# An antibody Fv against a Thermodesulfobium helix-turn-helix protein

Target, a helix-turn-helix protein from Thermodesulfobium: MTNEFGKFLKEARIQKGINQRRLALLSGIDPGYVNKLESGKMPPPSPKVLKNIASVLGIDELDLYLRAGYITDDLTKKFSEEPEFSMMFYALKVLSKEEQKSILDFVKFKLENWEKADKSKN

Starting antibody Fv: VH: EVQLQQSGPELVQPGASVKISCKTSGYTFDNYNMHWVKQSHGKSLEWIGGIFEDPDDISYKQSFKDKATLTVDKSSSTAYMELNSLTSEDSAVYYCATGNFEYWGQGTLVTVSA VL: DILLTQSPAILSVSPGERVSFSCRASQSVGISLHWFQQRINGSPRLLIEYADSLQSGIPSRFSGSGSGTDFTLTINSVESEDIADYYCQQTRLEPYTFGSGTKLEIK

Modelled complex:
Amino acid sequence: MTNEFGKFLKEARIQKGINQRRLALLSGIDPGYVNKLESGKMPPPSPKVLKNIASVLGIDELDLYLRAGYITDDLTKKFSEEPEFSMMFYALKVLSKEEQKSILDFVKFKLENWEKADKSKN
Amino acid sequence: EVQLQQSGPELVQPGASVKISCKTSGYTFDNYNMHWVKQSHGKSLEWIGGIFEDPDDISYKQSFKDKATLTVDKSSSTAYMELNSLTSEDSAVYYCATGNFEYWGQGTLVTVSA
Amino acid sequence: DILLTQSPAILSVSPGERVSFSCRASQSVGISLHWFQQRINGSPRLLIEYADSLQSGIPSRFSGSGSGTDFTLTINSVESEDIADYYCQQTRLEPYTFGSGTKLEIK
């Protein structure tokens, strides 16, 4: 089983020049949890935790969501079979930055509601 | 299989120092940190401190900052804790544990005689 | 420092009964709360990490739940080998802290 998220997280952390304990402190999680994420012994964390990690590492949070598997190839293929979602992805590509931000804000709102209802940890 | 083997019991005089060893097998320090925990007779556990990923990344509970010194020797896969200026309050069992507290040594009894 | 309050101090139950151990944190620790068993003359043994993740080799009668400040360890049907002290530990903030423990006795 490949640990692409954990390897990416480790590489980004090393490139930032900080150790696991420092990343944990700045992200509001513990060093043991960071170690398990990087070694593939825990699934990728919730979007809220990913946002904190992305901020600390100075990387784009949408890239981190993608690598965490929140937007999978299977989900993308399934959405491309639905005309409404195919149009959404195309629209995100061609819309103004202001319009893209409005869509992103709506997605963030839905993710926050999902996090409150979901029993996922950290 | 990860195993942590601690040095044997110590009976010491007040004011002395003791150095406890924790030899590891089946463990690479790149993947595990090392922690030390004190347990007074029949009582709760107290975290002393830990060496994280980097040997220079050491954290101590404030009450142990001037009491304990943690080191690691990667070439021998052995972690050490030195306790100085011992008093009767330092009499306890001392444990080493891996960074996720998944593996523990068998404990080292330190008795400080009156 | 984050204080972990375990209650009760002693649990006395009959074999086969369901028992629950409580651990309450003085501030949120998220899910960074772990449970340990310590038999007489033994070292602590990790049972559950991150609130509810059962360690390999631990019987399935053990389970954990909770997040934030209120956590529970449960033994679904107590066996005589479960006679031990049980501790919770938080690793959210340094210094890491342990609860005062709950002693499990079998009638």

The site on the target combines helical residues, including Gln20, Arg21, Gly32, Tyr33, Asn35 and Lys36, with loop residues such as Asn19, Asp30 and Met42. Antibody residues are labelled heavy or light and numbered sequentially along each chain.

Every structure and binding outcome here is computed, not measured. Each round edits the best design so far, called the parent, and is compared with it.

## CDR-H2 and the light-chain loops

Round 1. Heavy Glu53 forms a salt bridge with target Arg13 and a hydrogen bond to the Gln20 backbone, while heavy Asp57 bonds to target Asn19 and Arg21. Light Ser32 hydrogen-bonds to target Asp30, and light Ser53 grazes target Met42. Do heavy Glu53Thr and Asp57Gly, with light Ser32Glu and Ser53Gly, compromise binding?

Prediction: Yes, severely. The model finds no reliable placement for the antibody. Removing acids near the target's arginines and adding one beside its Asp30 could both hurt, but the effects cannot be separated.

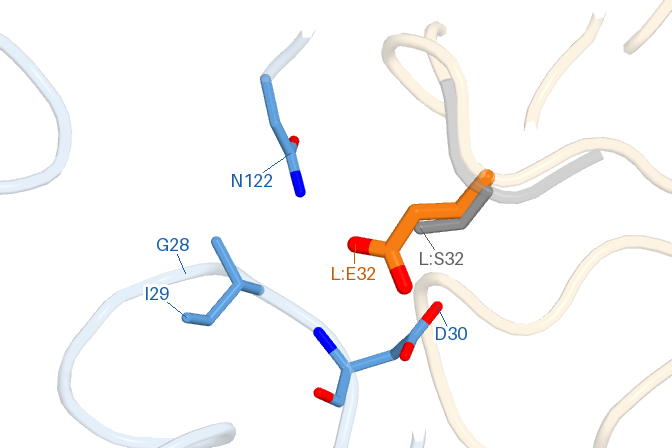
Light Ser32Glu, overlaid on the parent's pose near target Gly28, Ile29 and Asp30, with the old side chain gray, the new one orange and target residues blue. The close-ups each come from a single predicted structure, whose polar contacts are dashed; the text goes by what most predictions agree on, which may be fewer bonds.

Round 2. Heavy Phe52 rests against target Arg21. Does the heavy Phe52Ile variant bind less well than the parent?

Prediction: Yes, less well. The isoleucine touches target Arg21 and Pro31, and heavy Ser59 loses its hydrogen bond to Arg21. A flat aromatic ring probably suits the arginine better than a branched aliphatic group does.

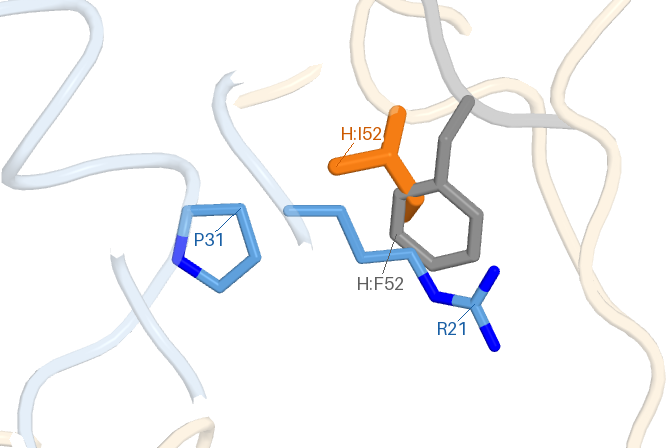
Heavy Phe52Ile with target Arg21 and Pro31.

Round 3. Light Tyr50 lies against target Asp30, Tyr33, Lys36 and Met42, hydrogen-bonding to Asp30 and the Tyr33 backbone. Light Thr91 also bonds to target Asp30, while light Ile31 and Asp52 make no lasting contact. How would light Ile31Pro, Tyr50Leu, Asp52Asn and Thr91Ile change the interaction?

Prediction: They would weaken it greatly. No dependable complex emerges. Replacing hydroxyls with hydrocarbon may leave target Asp30 short of partners, and the proline could also distort CDR-L1.

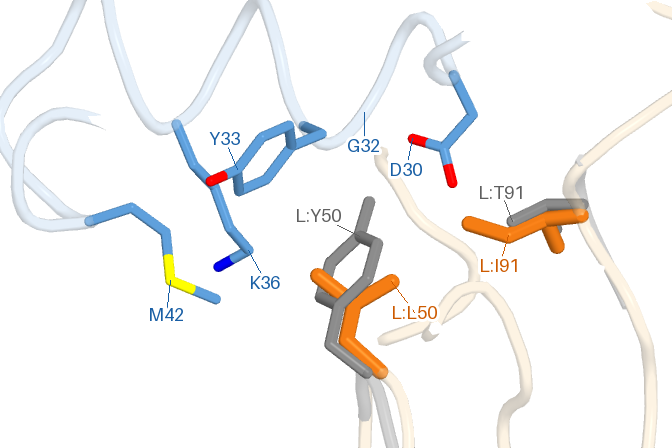
Light Tyr50Leu and Thr91Ile, overlaid on the parent's pose near target Asp30, Tyr33, Lys36 and Met42.

Round 4. Heavy Glu53 and Asp57 pair with target Arg13 and Arg21, respectively. In which direction do heavy Glu53Leu and Asp57Tyr push binding?

Prediction: Sharply downward. The antibody's placement becomes uncertain. Neither replacement is charged, so lost attraction to the arginines is a plausible cause, though the tyrosine's bulk may also matter.

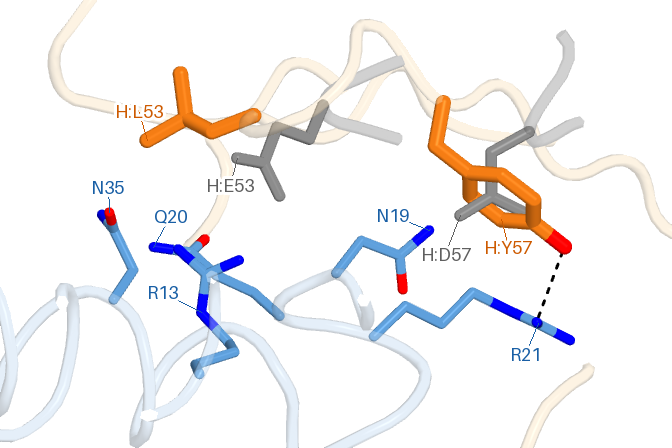
Heavy Glu53Leu and Asp57Tyr near target Arg13, Asn19, Gln20 and Arg21.

## CDR-H3 and the light-chain framework

Round 5. Heavy Asn100 sits against target Gly32, and light Tyr96 brushes target Pro31. Do heavy Asn100Leu and light Tyr96Lys leave binding intact?

Prediction: No, they impair it. The leucine touches target Gly32 and Asn35, the lysine finds no lasting partner, and light Arg92 stops resting on target Gly28. Leucine may suit this polar spot poorly, or lysine may be unwelcome near a basic surface.

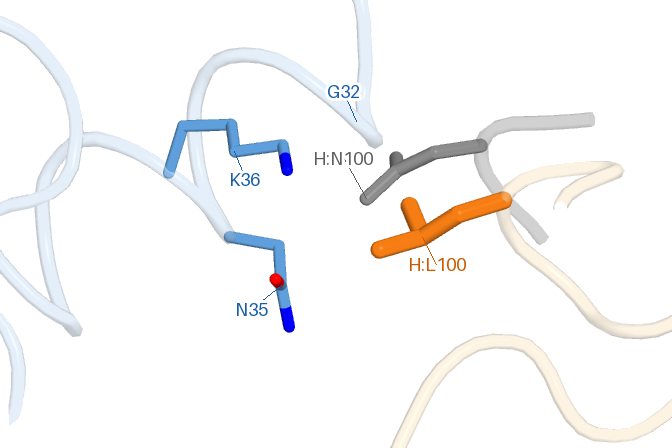
Heavy Asn100Leu with target Gly32, Asn35 and Lys36.

Round 6. Light Glu49, a framework residue, lies against target Lys36 and forms a salt bridge with it. True or false: would light Glu49Asp boost affinity?

Prediction: True, affinity goes up, and this variant becomes the parent. The aspartate keeps the salt bridge, although heavy Ser59 and light Arg92 lose some contact with the target. The contacts do not explain the gain; perhaps the shorter acid holds the same charge with less flexibility to give up.

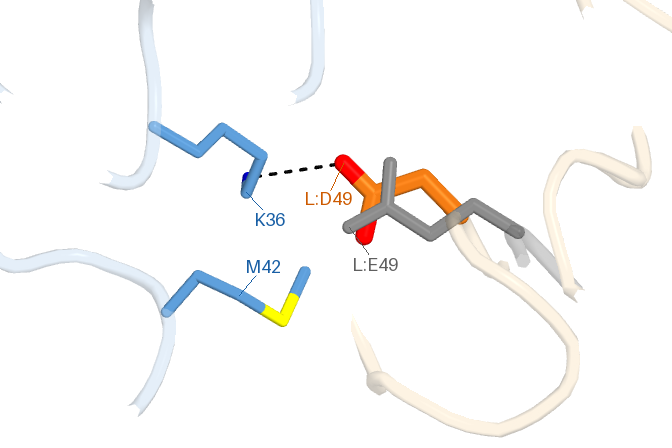
Light Glu49Asp with target Lys36 and Met42.

## The partners of target Arg21, Asp30 and Lys36

Round 7. Light Tyr50 covers the patch around target Asp30 and Tyr33, and light Glu94 forms a salt bridge with target Arg21. Do light Tyr50Gly and Glu94Leu compromise binding?

Prediction: Yes, badly. The model cannot settle on a bound arrangement. Glycine removes a broad contact surface and leucine removes a charge partner, so either could be responsible.

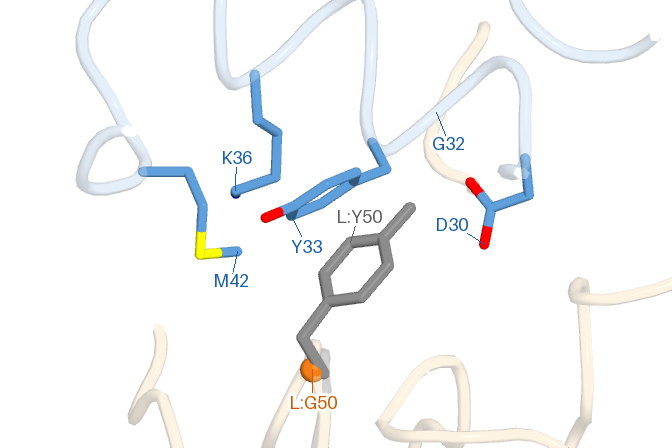
Light Tyr50Gly, overlaid on the parent's pose near target Asp30, Tyr33, Lys36 and Met42.

Round 8. Heavy Asp57 hydrogen-bonds to target Asn19 and forms a salt bridge with Arg21. Light Arg92 bonds to the backbone of target Gly28. Does a variant with heavy Asp57Asn and light Arg92Val bind less well than the parent?

Prediction: Yes, much less well. The asparagine offers target Arg21 only a neutral hydrogen bond, and the valine merely skims target Asp30. New contacts from heavy Glu53 and Ser59 do not compensate. Since asparagine nearly matches aspartate in shape, charge may matter here, though the lost bond to target Gly28 could contribute too.

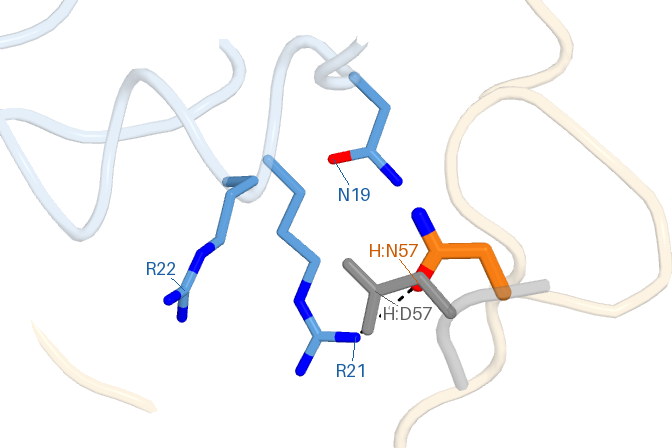
Heavy Asp57Asn with target Asn19, Arg21 and Arg22.

Round 9. Light Asp49 pairs with target Lys36, and light Tyr96 just reaches target Pro31. How would light Asp49Trp and Tyr96Phe change the interaction?

Prediction: They would weaken it greatly. The tryptophan leans on target Lys36 without a salt bridge, light Tyr50 stops packing against that lysine, and the phenylalanine makes no lasting contact. Trading an acid for a bulky ring is the likelier cause, although it is not tested alone.

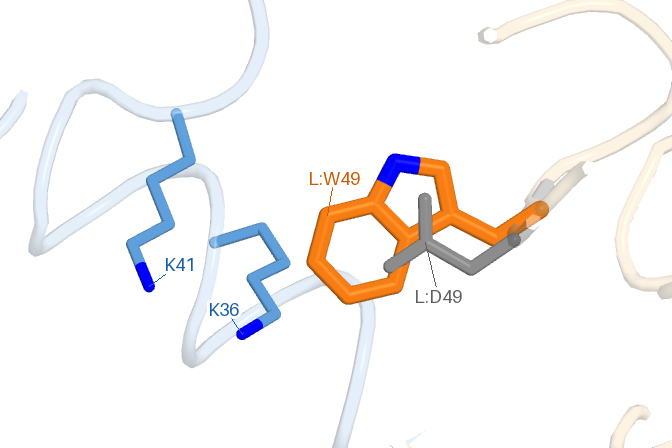
Light Asp49Trp with target Lys36 and Lys41.

Round 10. Heavy Asn31 grazes target Lys10, Arg13, Gln20 and Asn35, heavy Asn33 has no steady partner, and heavy Asp54 brushes target Asn19. Light Asp49 pairs with target Lys36. In which direction do heavy Asn31Thr, Asn33Asp and Asp54Gly, with light Asp49Glu, push binding?

Prediction: Downward. The threonine's backbone bonds to target Asn35, the new aspartate skims target Pro31, and the glycine loses touch. The glutamate keeps the salt bridge, but light Tyr50 no longer packs against target Lys36. Reversing round 6 probably accounts for some of the drop.

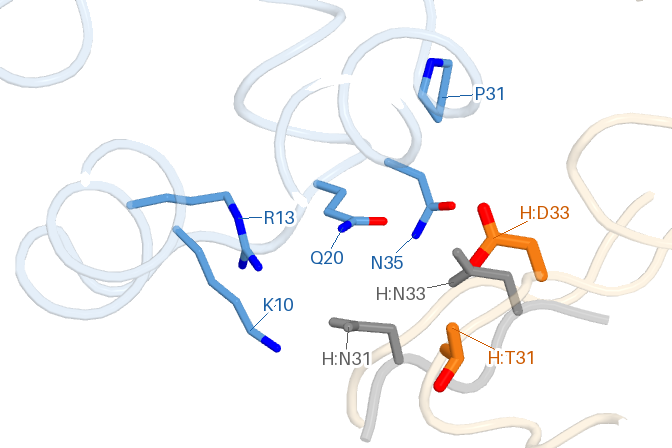
Heavy Asn31Thr and Asn33Asp near target Gln20, Pro31 and Asn35.

Round 11. Heavy Phe52 lies against target Arg21 and Pro31, and heavy Asp54 brushes target Asn19. Light Tyr50 and Thr91 both hydrogen-bond to target Asp30. Do heavy Phe52Tyr and Asp54Asn, with light Tyr50Phe and Thr91Ser, leave binding intact?

Prediction: No, they impair it. Both rings keep their packing, the serine still bonds to target Asp30, and the asparagine gains a backbone bond to target Asn19. However, light Phe50 cannot hydrogen-bond to target Asp30 or Tyr33, and heavy Glu102 loses a salt bridge with target Lys36. The missing hydroxyl is a reasonable suspect.

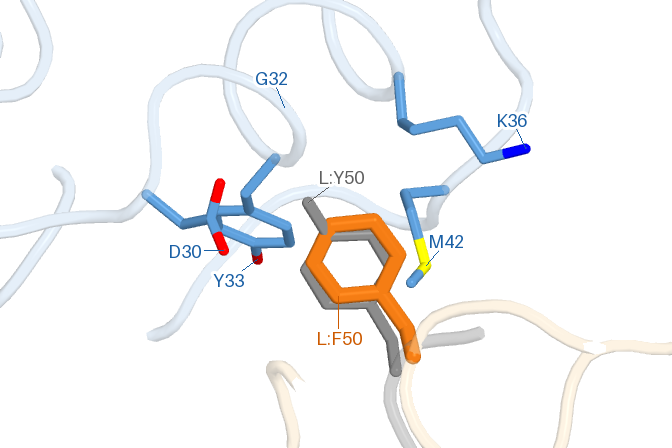
Light Tyr50Phe with target Asp30, Gly32, Tyr33, Lys36 and Met42.

Round 12. Heavy Asn100 rests on target Gly32 and now hydrogen-bonds to Asn35. Light Tyr50 and Thr91 hold target Asp30, while light Ile31 has no steady contact. True or false: would heavy Asn100Tyr, with light Ile31Phe, Tyr50Met and Thr91His, boost affinity?

Prediction: False; affinity falls steeply. The model gives no trustworthy complex. The tyrosine's ring and hydroxyl are gone from light position 50, and larger side chains at the other positions may crowd the site.

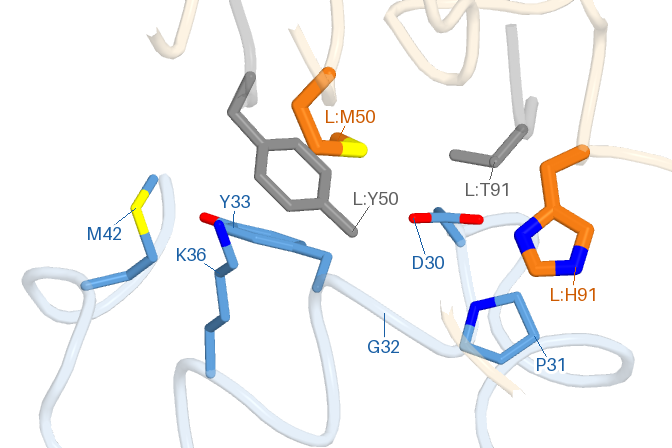
Light Tyr50Met and Thr91His near target Asp30, Gly32, Tyr33 and Lys36.

## Around target Gln20, Asn35 and Met42

Round 13. Neither heavy Gly99 nor light Ser53 makes steady contact in the parent. Do heavy Gly99Thr and light Ser53Met compromise binding?

Prediction: They don't; they strengthen it, and both pass into the new parent. The threonine settles against target Asn35, the methionine meets target Met42, and heavy Glu53 gains contact with target Asn19. Both edits seem to fill unused space, though their shares of the gain are unknown.

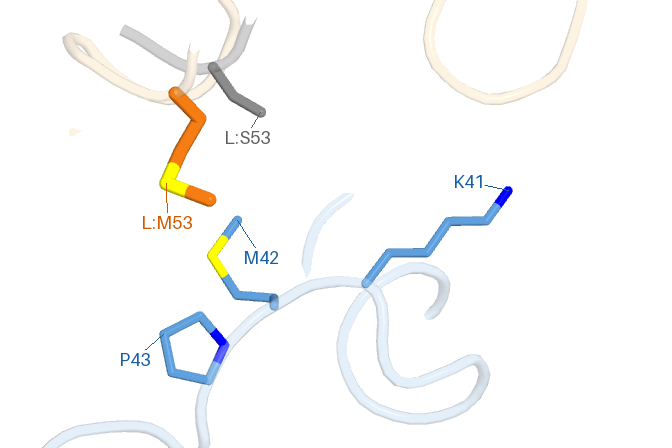
Light Ser53Met with target Lys41, Met42 and Pro43.

Round 14. Heavy Phe29 and Met34 have no steady target contact, and heavy Asn33 grazes target Gln20. Heavy Glu53 lies against target Asn19 and Gln20, bonding to the latter's backbone. Does a variant with heavy Phe29Asp, Asn33Asp, Met34Ile and Glu53Asp bind less well than the parent?

Prediction: No, it binds better, and all these edits are kept. Heavy Asp29 hydrogen-bonds to target Asn35 and heavy Asn31 settles against target Gln20, while the other edited residues make no lasting contact. CDR-H1 may sit more favorably, and extra negative charge may suit this basic surface. No single edit can be credited, but the contacts of heavy Glu53 appear dispensable here.

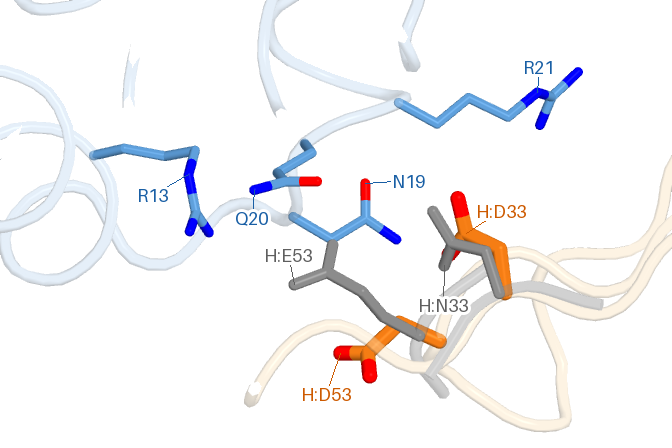
Heavy Glu53Asp and Asn33Asp near target Arg13, Asn19, Gln20 and Arg21.

## The whole interface

The best design comes from round 14 and is predicted to bind far better than the start, with a confidently modelled interface. It carries heavy Phe29Asp, Asn33Asp, Met34Ile, Glu53Asp and Gly99Thr, plus light Glu49Asp and Ser53Met.

Final sequence: VH: EVQLQQSGPELVQPGASVKISCKTSGYTDDNYDIHWVKQSHGKSLEWIGGIFDDPDDISYKQSFKDKATLTVDKSSSTAYMELNSLTSEDSAVYYCATTNFEYWGQGTLVTVSA VL: DILLTQSPAILSVSPGERVSFSCRASQSVGISLHWFQQRINGSPRLLIDYADMLQSGIPSRFSGSGSGTDFTLTINSVESEDIADYYCQQTRLEPYTFGSGTKLEIK

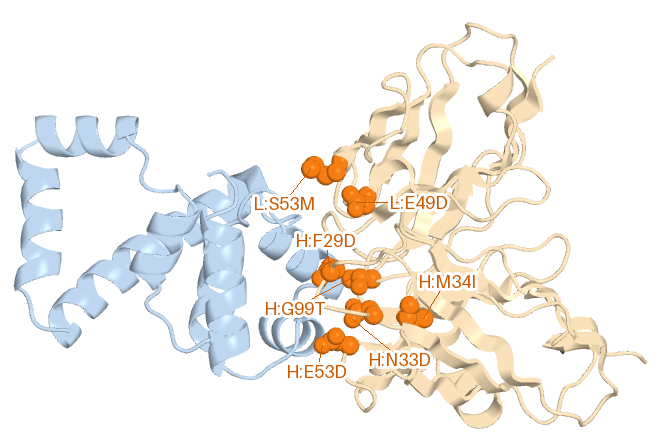
The final complex, with the target pale blue, the antibody pale orange and side chains that differ from the start as orange spheres.

## What this target wants

The predictions favor acids facing the target's basic residues: heavy Asp57 and light Glu94 at Arg21, heavy Asp30 at Lys10, and light Asp49 at Lys36. At light position 49, aspartate does better than glutamate.

Around target Asp30, they favor hydroxyl donors at light Ser32, Tyr50 and Thr91. Light Tyr50 also spreads its ring across target Gly32, Tyr33, Lys36 and Met42, and every variant replacing it fares worse, though always alongside other edits. Heavy position 52 prefers phenylalanine to isoleucine against target Arg21. Modest polar side chains suit target Asn35 and Gln20, as heavy Asp29, Asn31, Thr99 and Asn100 illustrate.

The predictions argue against neutralizing the partners of target Arg21 and Lys36, or against surrounding target Asp30 with acids, bulk or hydrocarbon in place of hydroxyls. They favor keeping that polar core and adding contacts from nearby positions that are not yet engaged.